Antibody Fv designs against a bacterial universal stress protein

Target, a bacterial universal stress protein: MTVLLAYVPTPQGAAALETAIAEAKLRDERLVVLNGSRGDAYDDPRFAQPGQVTEVQGRLTDAGVSFDWRQEVGEDVVSAVLDAVDELTPSVLVIGLRKRSPTGKLFLGSRAQQLLLHAPCPVLAVKAS

Starting Fv, numbered sequentially along each chain: VH: QVQLQESGPGLVKPSETLSLTCTVSGGSLDIVRLSWVRQPPGKGLEWIGYIWTTGSPKYNPSLKSRLTISVDMSKSQFSLTLSSATAADTAVYYCARSELSIYTNSFHYWGQGTLVTVSS VL: DIVMTQSPLSLPVTPGEPASISCRSSQSDPNKQGNKKLAWYLQKPGQSPQLLIYLVSNRASGVPDRFSGSGSGTDFTLKISRVEAEDVGVYYCMQTIQLPRTFGQGTRLEIK

Predicted starting complex, target first:
Amino acid sequence: MTVLLAYVPTPQGAAALETAIAEAKLRDERLVVLNGSRGDAYDDPRFAQPGQVTEVQGRLTDAGVSFDWRQEVGEDVVSAVLDAVDELTPSVLVIGLRKRSPTGKLFLGSRAQQLLLHAPCPVLAVKAS
Amino acid sequence: QVQLQESGPGLVKPSETLSLTCTVSGGSLDIVRLSWVRQPPGKGLEWIGYIWTTGSPKYNPSLKSRLTISVDMSKSQFSLTLSSATAADTAVYYCARSELSIYTNSFHYWGQGTLVTVSS
Amino acid sequence: DIVMTQSPLSLPVTPGEPASISCRSSQSDPNKQGNKKLAWYLQKPGQSPQLLIYLVSNRASGVPDRFSGSGSGTDFTLKISRVEAEDVGVYYCMQTIQLPRTFGQGTRLEIK
Repeated sequence: MTVLLAYVPTPQGAAALETAIAEAKLRDERLVVLNGSRGDAYDDPRFAQPGQVTEVQGRLTDAGVSFDWRQEVGEDVVSAVLDAVDELTPSVLVIGLRKRSPTGKLFLGSRAQQLLLHAPCPVLAVKAS
Repeated sequence: QVQLQESGPGLVKPSETLSLTCTVSGGSLDIVRLSWVRQPPGKGLEWIGYIWTTGSPKYNPSLKSRLTISVDMSKSQFSLTLSSATAADTAVYYCARSELSIYTNSFHYWGQGTLVTVSS
Repeated sequence: DIVMTQSPLSLPVTPGEPASISCRSSQSDPNKQGNKKLAWYLQKPGQSPQLLIYLVSNRASGVPDRFSGSGSGTDFTLKISRVEAEDVGVYYCMQTIQLPRTFGQGTRLEIK
């Protein structure tokens, strides 16, 4: 069985990473971490840079979690995640949510909205504290 | 109700480009994956490829070098082109897609199919 | 590519009798839950394929409960508890374990 994490290097992504680690341990399952960008890998703040990748992989190793790291460029992130759900049939998809917009309002981004509506598996949405 | 309709020329000359469209009606297109499948006369089914409405295609490696699949969201249309057509490309061509609320791997909706003959 | 092998290729059946179609994949899904990545289609004469079974054992909407699917690993079975005249056509299994998607060669079901 597999826990799937749609990872971005943001505060909500870090929270989602910790939750995904805990879920994988609790379920005794492999964790697949997917990070992607449609366009320019180096200019996209949602695409993990080499140092960020090393940091995440180190955290996963230190946690003792069996994991795969996947990084994709040139594909839409939502469809890449949905393709991974089709491939992996995960017990849960973990995603991060921004807690509030600049106006203090609870914010649900278009990517999170699309994954919640279209993923054919349970989705665990993690808010940053 | 989702409906799929293939259209295009029924006859294509060898070495020319085979071009088809699939028009989707009976629902809004948001995040959808549309697949192309073909069936040579009297033979089995062959998966050609798919495309997400986001423009992310995947191709059967056997056809990839000649194949382009695209989407035009403003017209609710998906397109297939297969360059350098040969007699082996003679087939009924179907577009197909899954139901959005379950796994996208199975084809819940099929078009009626359109025969394309590659002949001089 | 994963090869899907169906058996039998031709299946003459007396109306009212059961029928069973086998489908074997050349590879299993490396994910332990991968026994869910098989679908069955029926192509009636002169028609497009129609989905019968998805995720190994789930009947598509409108499919009679005389149709059932089972299997795991590399071995899958479609059963029809009592064949009716409307069941005539070619049955295909399709694996969704990996790309490219591949179909079995088809099983032609006919009424004796």

All structures and outcomes described here were computed, and none was measured in an experiment.

Design 1. Heavy D30W/T104S with light N31M was expected to bind more weakly than the starting Fv. In CDR-H1, heavy D30 had hydrogen-bonded to target H118; the tryptophan instead lay across target Q113, Q114, L117 and H118. Heavy S104 lost a marginal contact with target D86, and light M31 rested against target L88. The added nonpolar surface may not have repaid the lost hydrogen bond, though no substitution was isolated.

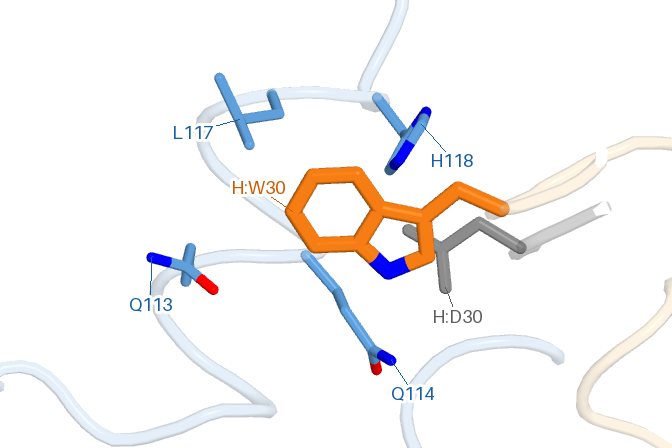
Heavy D30W beside target Q113, Q114, L117 and H118, with the old side chain in gray, the new one in orange and target residues in blue. Only one of the repeated predictions is pictured each time, with dashes for its possible hydrogen bonds; only those that persist from model to model count as bonds in the text.

Design 2. Heavy I31K/R33S was far less likely to bind, by the model, which could not place the Fv reliably. Heavy I31 had sat against target Q114 and H118, while heavy R33 had formed salt bridges with the helical target residues D83 and D86. Serine cannot replace those bridges, and lysine puts a charge where a nonpolar side chain had been, so either could have been responsible.

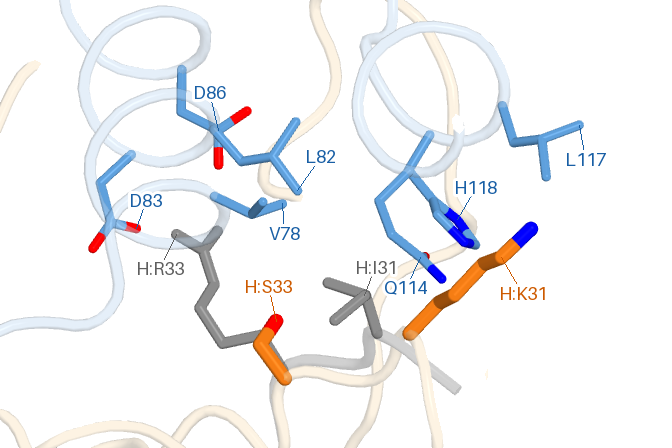
Heavy I31K/R33S laid onto the earlier pose, near target D83, D86, Q114 and H118.

Design 3. Heavy D30N/T54A/Y103N was predicted to destabilize the complex. In CDR-H2, heavy A54 kept the backbone hydrogen bond to target R38 but had no hydroxyl for target S79. Heavy N30 lost the bond to target H118, and heavy N103 only grazed target P120, where tyrosine had covered both T89 and P120. Heavy R33 also lost its bridge to target D83. New contacts elsewhere in CDR-H3 apparently did not compensate.

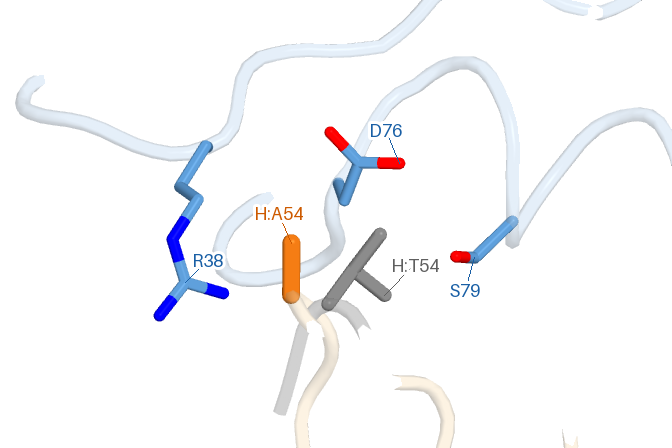
Heavy T54A with target R38, D76 and S79.

Design 4. Heavy Y50L with light N31G was far inferior by the score, and no dependable binding geometry emerged. Heavy Y50 had hydrogen-bonded to target D83, which a leucine side chain cannot do. Light N31 had only brushed target T2 and L88, although glycine could have loosened CDR-L1. The two effects could not be separated.

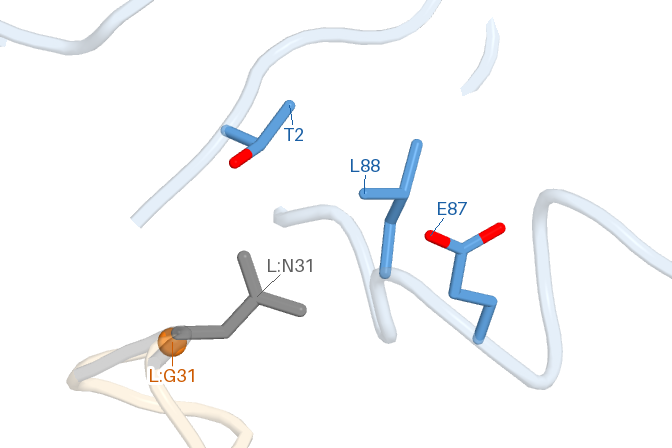
Light N31G with target T2, E87 and L88.

Design 5. Heavy S56Q/I102V with light K37E was expected to hurt badly, leaving the arrangement of the complex uncertain. Heavy S56 had hydrogen-bonded to target S79, light K37 had bonded to the backbone of target E87, and heavy I102 had hardly reached target P120. Reversing a positive charge beside acidic target D86 and E87 was a plausible cause, but was not tested alone.

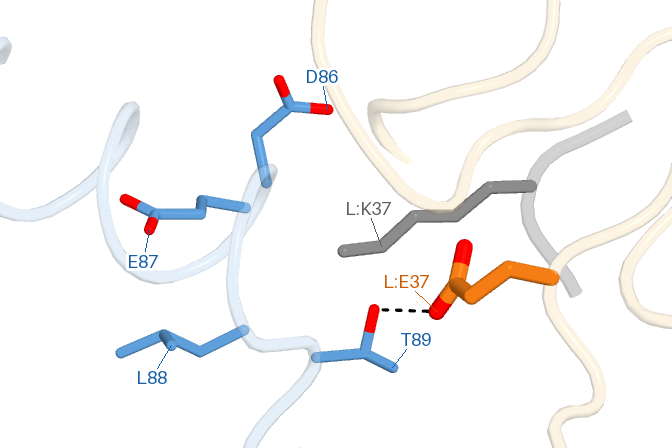
Light K37E with target D86, E87, L88 and T89.

Design 6. Heavy I31L with light K32S/Q33N was predicted to stabilize the complex, and it replaced the starting Fv as the incumbent. Heavy L31 kept target H118 and exchanged Q114 for L82, a nonpolar partner well suited to leucine. Light N33 let go of target M1, which light S32 now skimmed, and heavy N105 gained a hydrogen bond to target D86. The leucine pairing may have contributed, but the gain belonged to the whole set.

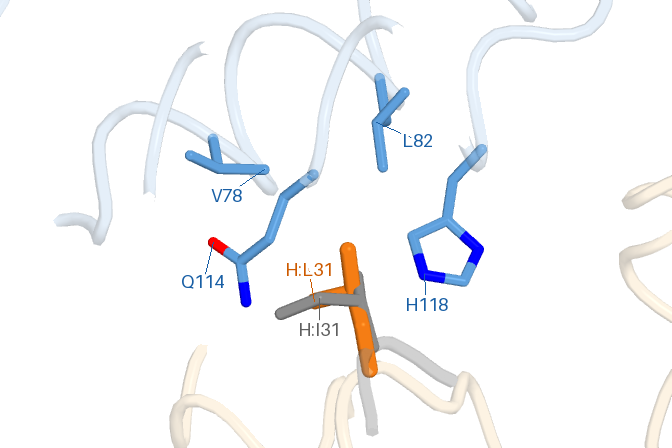
Heavy I31L among target V78, L82, Q114 and H118.

Design 7. Heavy L31W was less likely to bind than the new incumbent, by the model. The indole reached target D76, V78, Q114 and H118 and hydrogen-bonded to Q114, but lost leucine's contact with target L82. Wider contact was therefore not enough, perhaps because a bulky, rigid ring fitted between these helical residues less comfortably than an aliphatic chain.

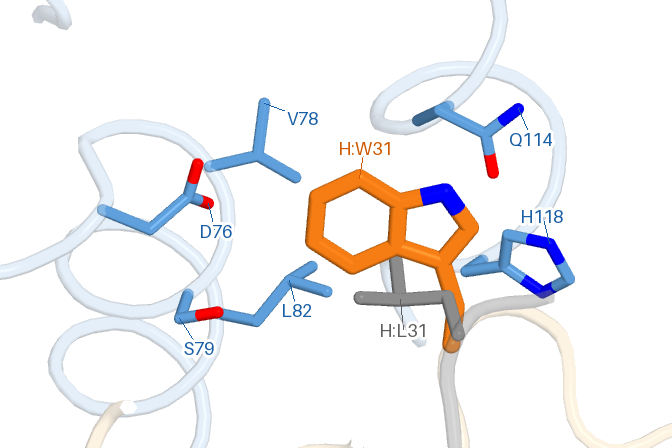
Heavy L31W among target D76, V78, L82, Q114 and H118.

Design 8. Heavy T104G was expected to help and was carried forward. This CDR-H3 threonine had made only glancing contact with target D86, and glycine made no lasting contact at all. The gains appeared elsewhere: heavy D30 hydrogen-bonded to target H118, heavy T54 settled against target S79, and heavy L100 met target L82. Removing a branched side chain probably gave the loop freedom to let other residues seat better.

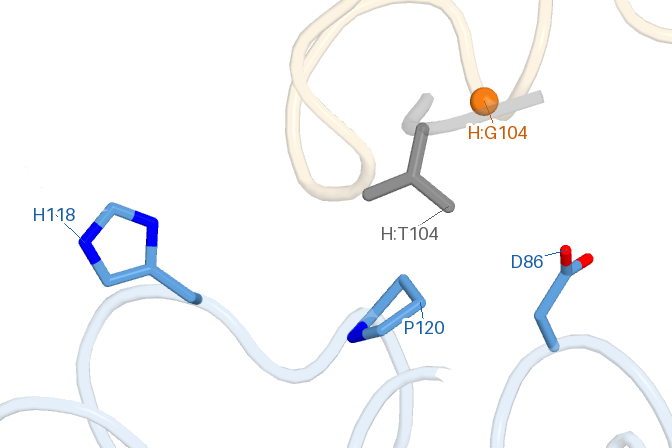
Heavy T104G with target D86, H118 and P120.

Design 9. Light N31G/S32K was inferior by the score. Although peripheral at the start, light N31 was well engaged in the incumbent, lying against target L88 and making hydrogen bonds involving the backbone at target E87 and T89. Glycine gave up all of this. Light K32 reached target M1 and light K37 bonded to target T89, but these seemed poor replacements for the asparagine's hold on the target's main chain.

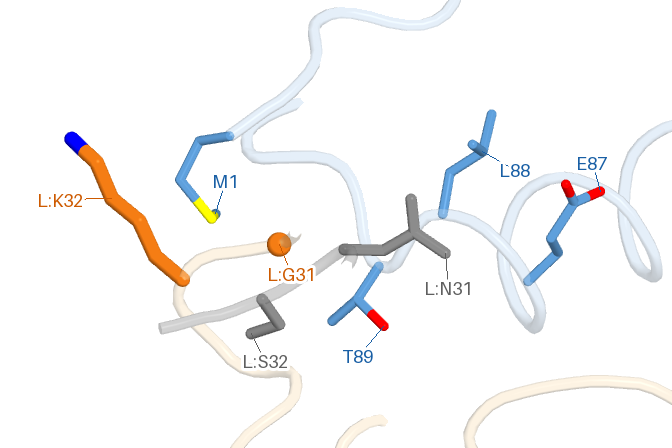
Light N31G/S32K with target M1, E87, L88 and T89.

Design 10. Heavy T54R with light T96Y/R101Y was expected to be a much weaker binder. Heavy R54 gained a salt bridge to target D76 but lost the hydrogen bond to target S79. Heavy S56 lost its bonds to both, and heavy D30 lost its bond to target H118. In CDR-L3, light Y101 reduced a salt bridge with target D86 to a hydrogen bond, while light Y96 scarcely reached that residue. Light K37 picked up a bridge to target D86, apparently too little to offset the disrupted polar network.

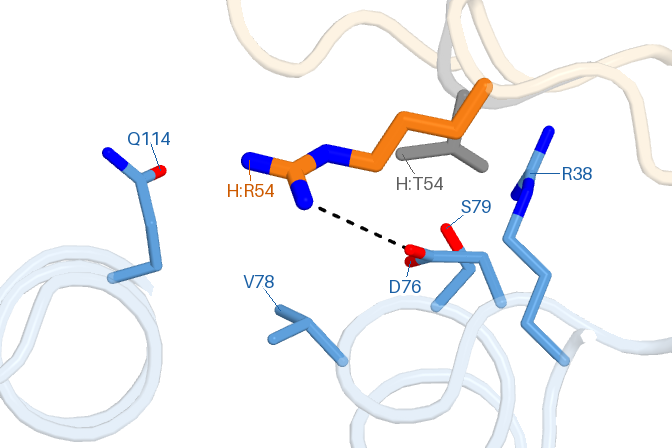
Heavy T54R with target R38, D76, V78 and S79.

Design 11. Heavy D30F/Y50F/S56Y was predicted to destabilize the complex. Each substitution removed hydrogen bonding: from heavy D30 to target Q114 and H118, from heavy Y50 to target D83, and from heavy S56 to target S79 and the D76 backbone. Heavy F30 still leaned on its old partners, heavy Y56 moved to target G74 and E75, and heavy K58 gained a bridge to target D83, but heavy L31 and T54 lost contacts. As in design 1, aromatic surface seemed a poor trade for well-placed polar groups.

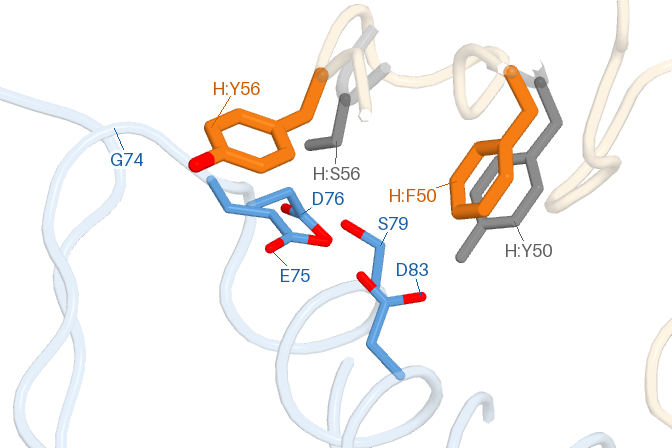
Heavy Y50F/S56Y with target G74, E75, D76, S79 and D83.

Design 12. Light N31D was expected to hurt. Aspartate lost the hydrogen bonds to target E87 and T89 and only skirted target M1, T2 and L88. Light K37 also lost its bond to the target D86 backbone, and heavy L100 left target L82. Since the two side chains are nearly the same shape, the likely causes were loss of the amide donor and a new negative charge beside an acidic surface.

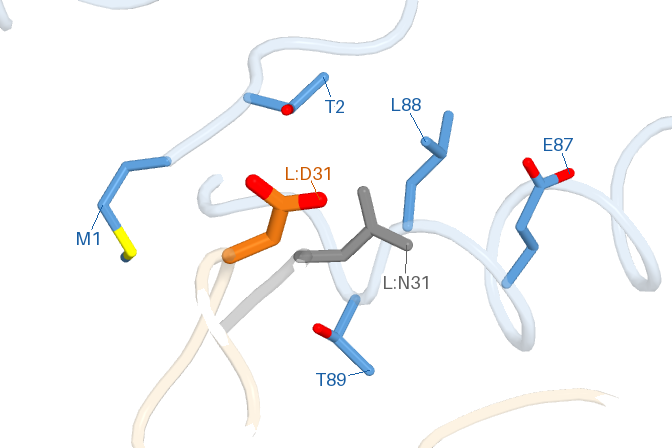
Light N31D with target M1, T2, E87, L88 and T89.

Design 13. Heavy L100M was about level with the incumbent by the score and was not adopted. Methionine covered the same target residues as leucine, L82, D86 and P120, suggesting that either nonpolar chain could fill this site. Heavy D30 lost its bond to target Q114 and heavy S101 its contact with target H118, with no clear net cost.

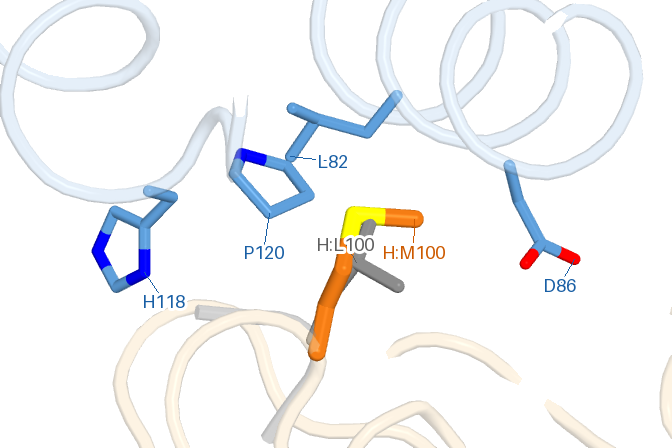
Heavy L100M with target L82, D86, H118 and P120.

Design 14. Heavy S56T with light S32F was less likely to bind, by the model. Threonine retained a hydroxyl, yet it lay against target E75 instead of bonding to target S79 and the D76 backbone, possibly because its methyl group forced another orientation. Light F32 made only faint contact with target M1. The contacts gained in design 8 also disappeared.

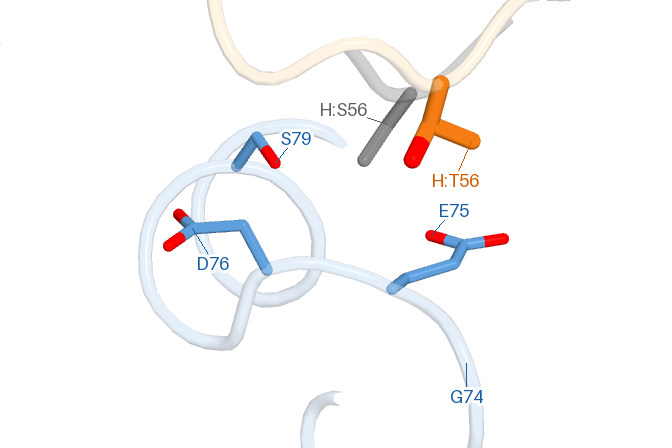
Heavy S56T with target G74, E75, D76 and S79.

Design 15. Heavy R33Y/L100K with light N31V was predicted to destabilize the complex severely, and no trustworthy placement was found. The substitutions removed the arginine bridging target D83 and D86, put a charge where leucine had met target L82 and P120, and deleted the amide that bonded to the target E87 backbone. Any could have mattered, though the result echoed the loss of heavy R33 in design 2.

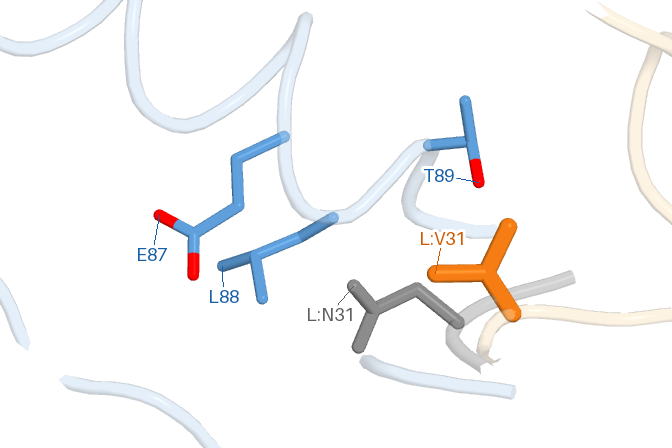
Light N31V laid onto the earlier pose, near target E87, L88 and T89.

Design 16. Heavy L31M/S56R was expected to be a stronger binder and became the incumbent. Heavy R56 exchanged serine's hydrogen bonds for salt bridges with target E72, E75 and D83, lying along target E75, S79 and A80, while heavy K58 lost its own bridge to target E75. Heavy M31 kept target V78, Q114 and H118 and swapped L82 for S79. Arginine offered the acidic patch a charge that glutamine, tyrosine and threonine had lacked, a plausible explanation, although neither substitution was tried alone.

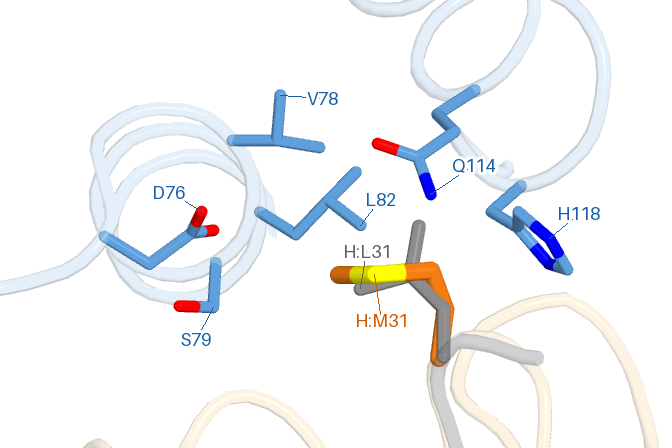
Heavy L31M among target V78, S79, L82, Q114 and H118.

Design 16 was the best overall, far superior to the start by the score and with a confidently predicted interface. It carried heavy I31M/S56R/T104G and light K32S/Q33N.

Final Fv: VH: QVQLQESGPGLVKPSETLSLTCTVSGGSLDMVRLSWVRQPPGKGLEWIGYIWTTGRPKYNPSLKSRLTISVDMSKSQFSLTLSSATAADTAVYYCARSELSIYGNSFHYWGQGTLVTVSS VL: DIVMTQSPLSLPVTPGEPASISCRSSQSDPNSNGNKKLAWYLQKPGQSPQLLIYLVSNRASGVPDRFSGSGSGTDFTLKISRVEAEDVGVYYCMQTIQLPRTFGQGTRLEIK

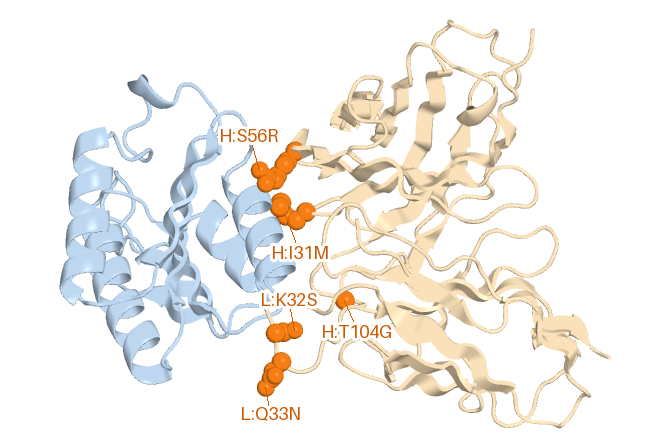
The whole final complex, with the target in pale blue, the Fv in pale orange and side chains that differ from the start as orange spheres.

The predictions favored positive charges and hydrogen-bond donors facing the target's acidic surface. Arginines at heavy 33, heavy 56 and light 101 together engaged target E72, E75, D83 and D86. Around them, heavy Y50 and W52 bonded to target D83, heavy T54 to target S79 and heavy N105 to target D86, while light N31 and K37 held the target backbone at D86 and E87. Facing target Q114 and H118, the preferred designs kept a hydrogen-bonding aspartate at heavy 30. Leucine or methionine suited heavy 31 and 100, beside target V78, L82 and P120, and glycine suited heavy 104, apparently through loop shape.

The predictions disfavored tryptophan at heavy 31 and aspartate at light 31, each tested alone. With less certainty about individual causes, they also disfavored removing the interface arginines, making light 37 acidic, placing lysine at the nonpolar sites, and trading hydrogen bonds for aromatic bulk.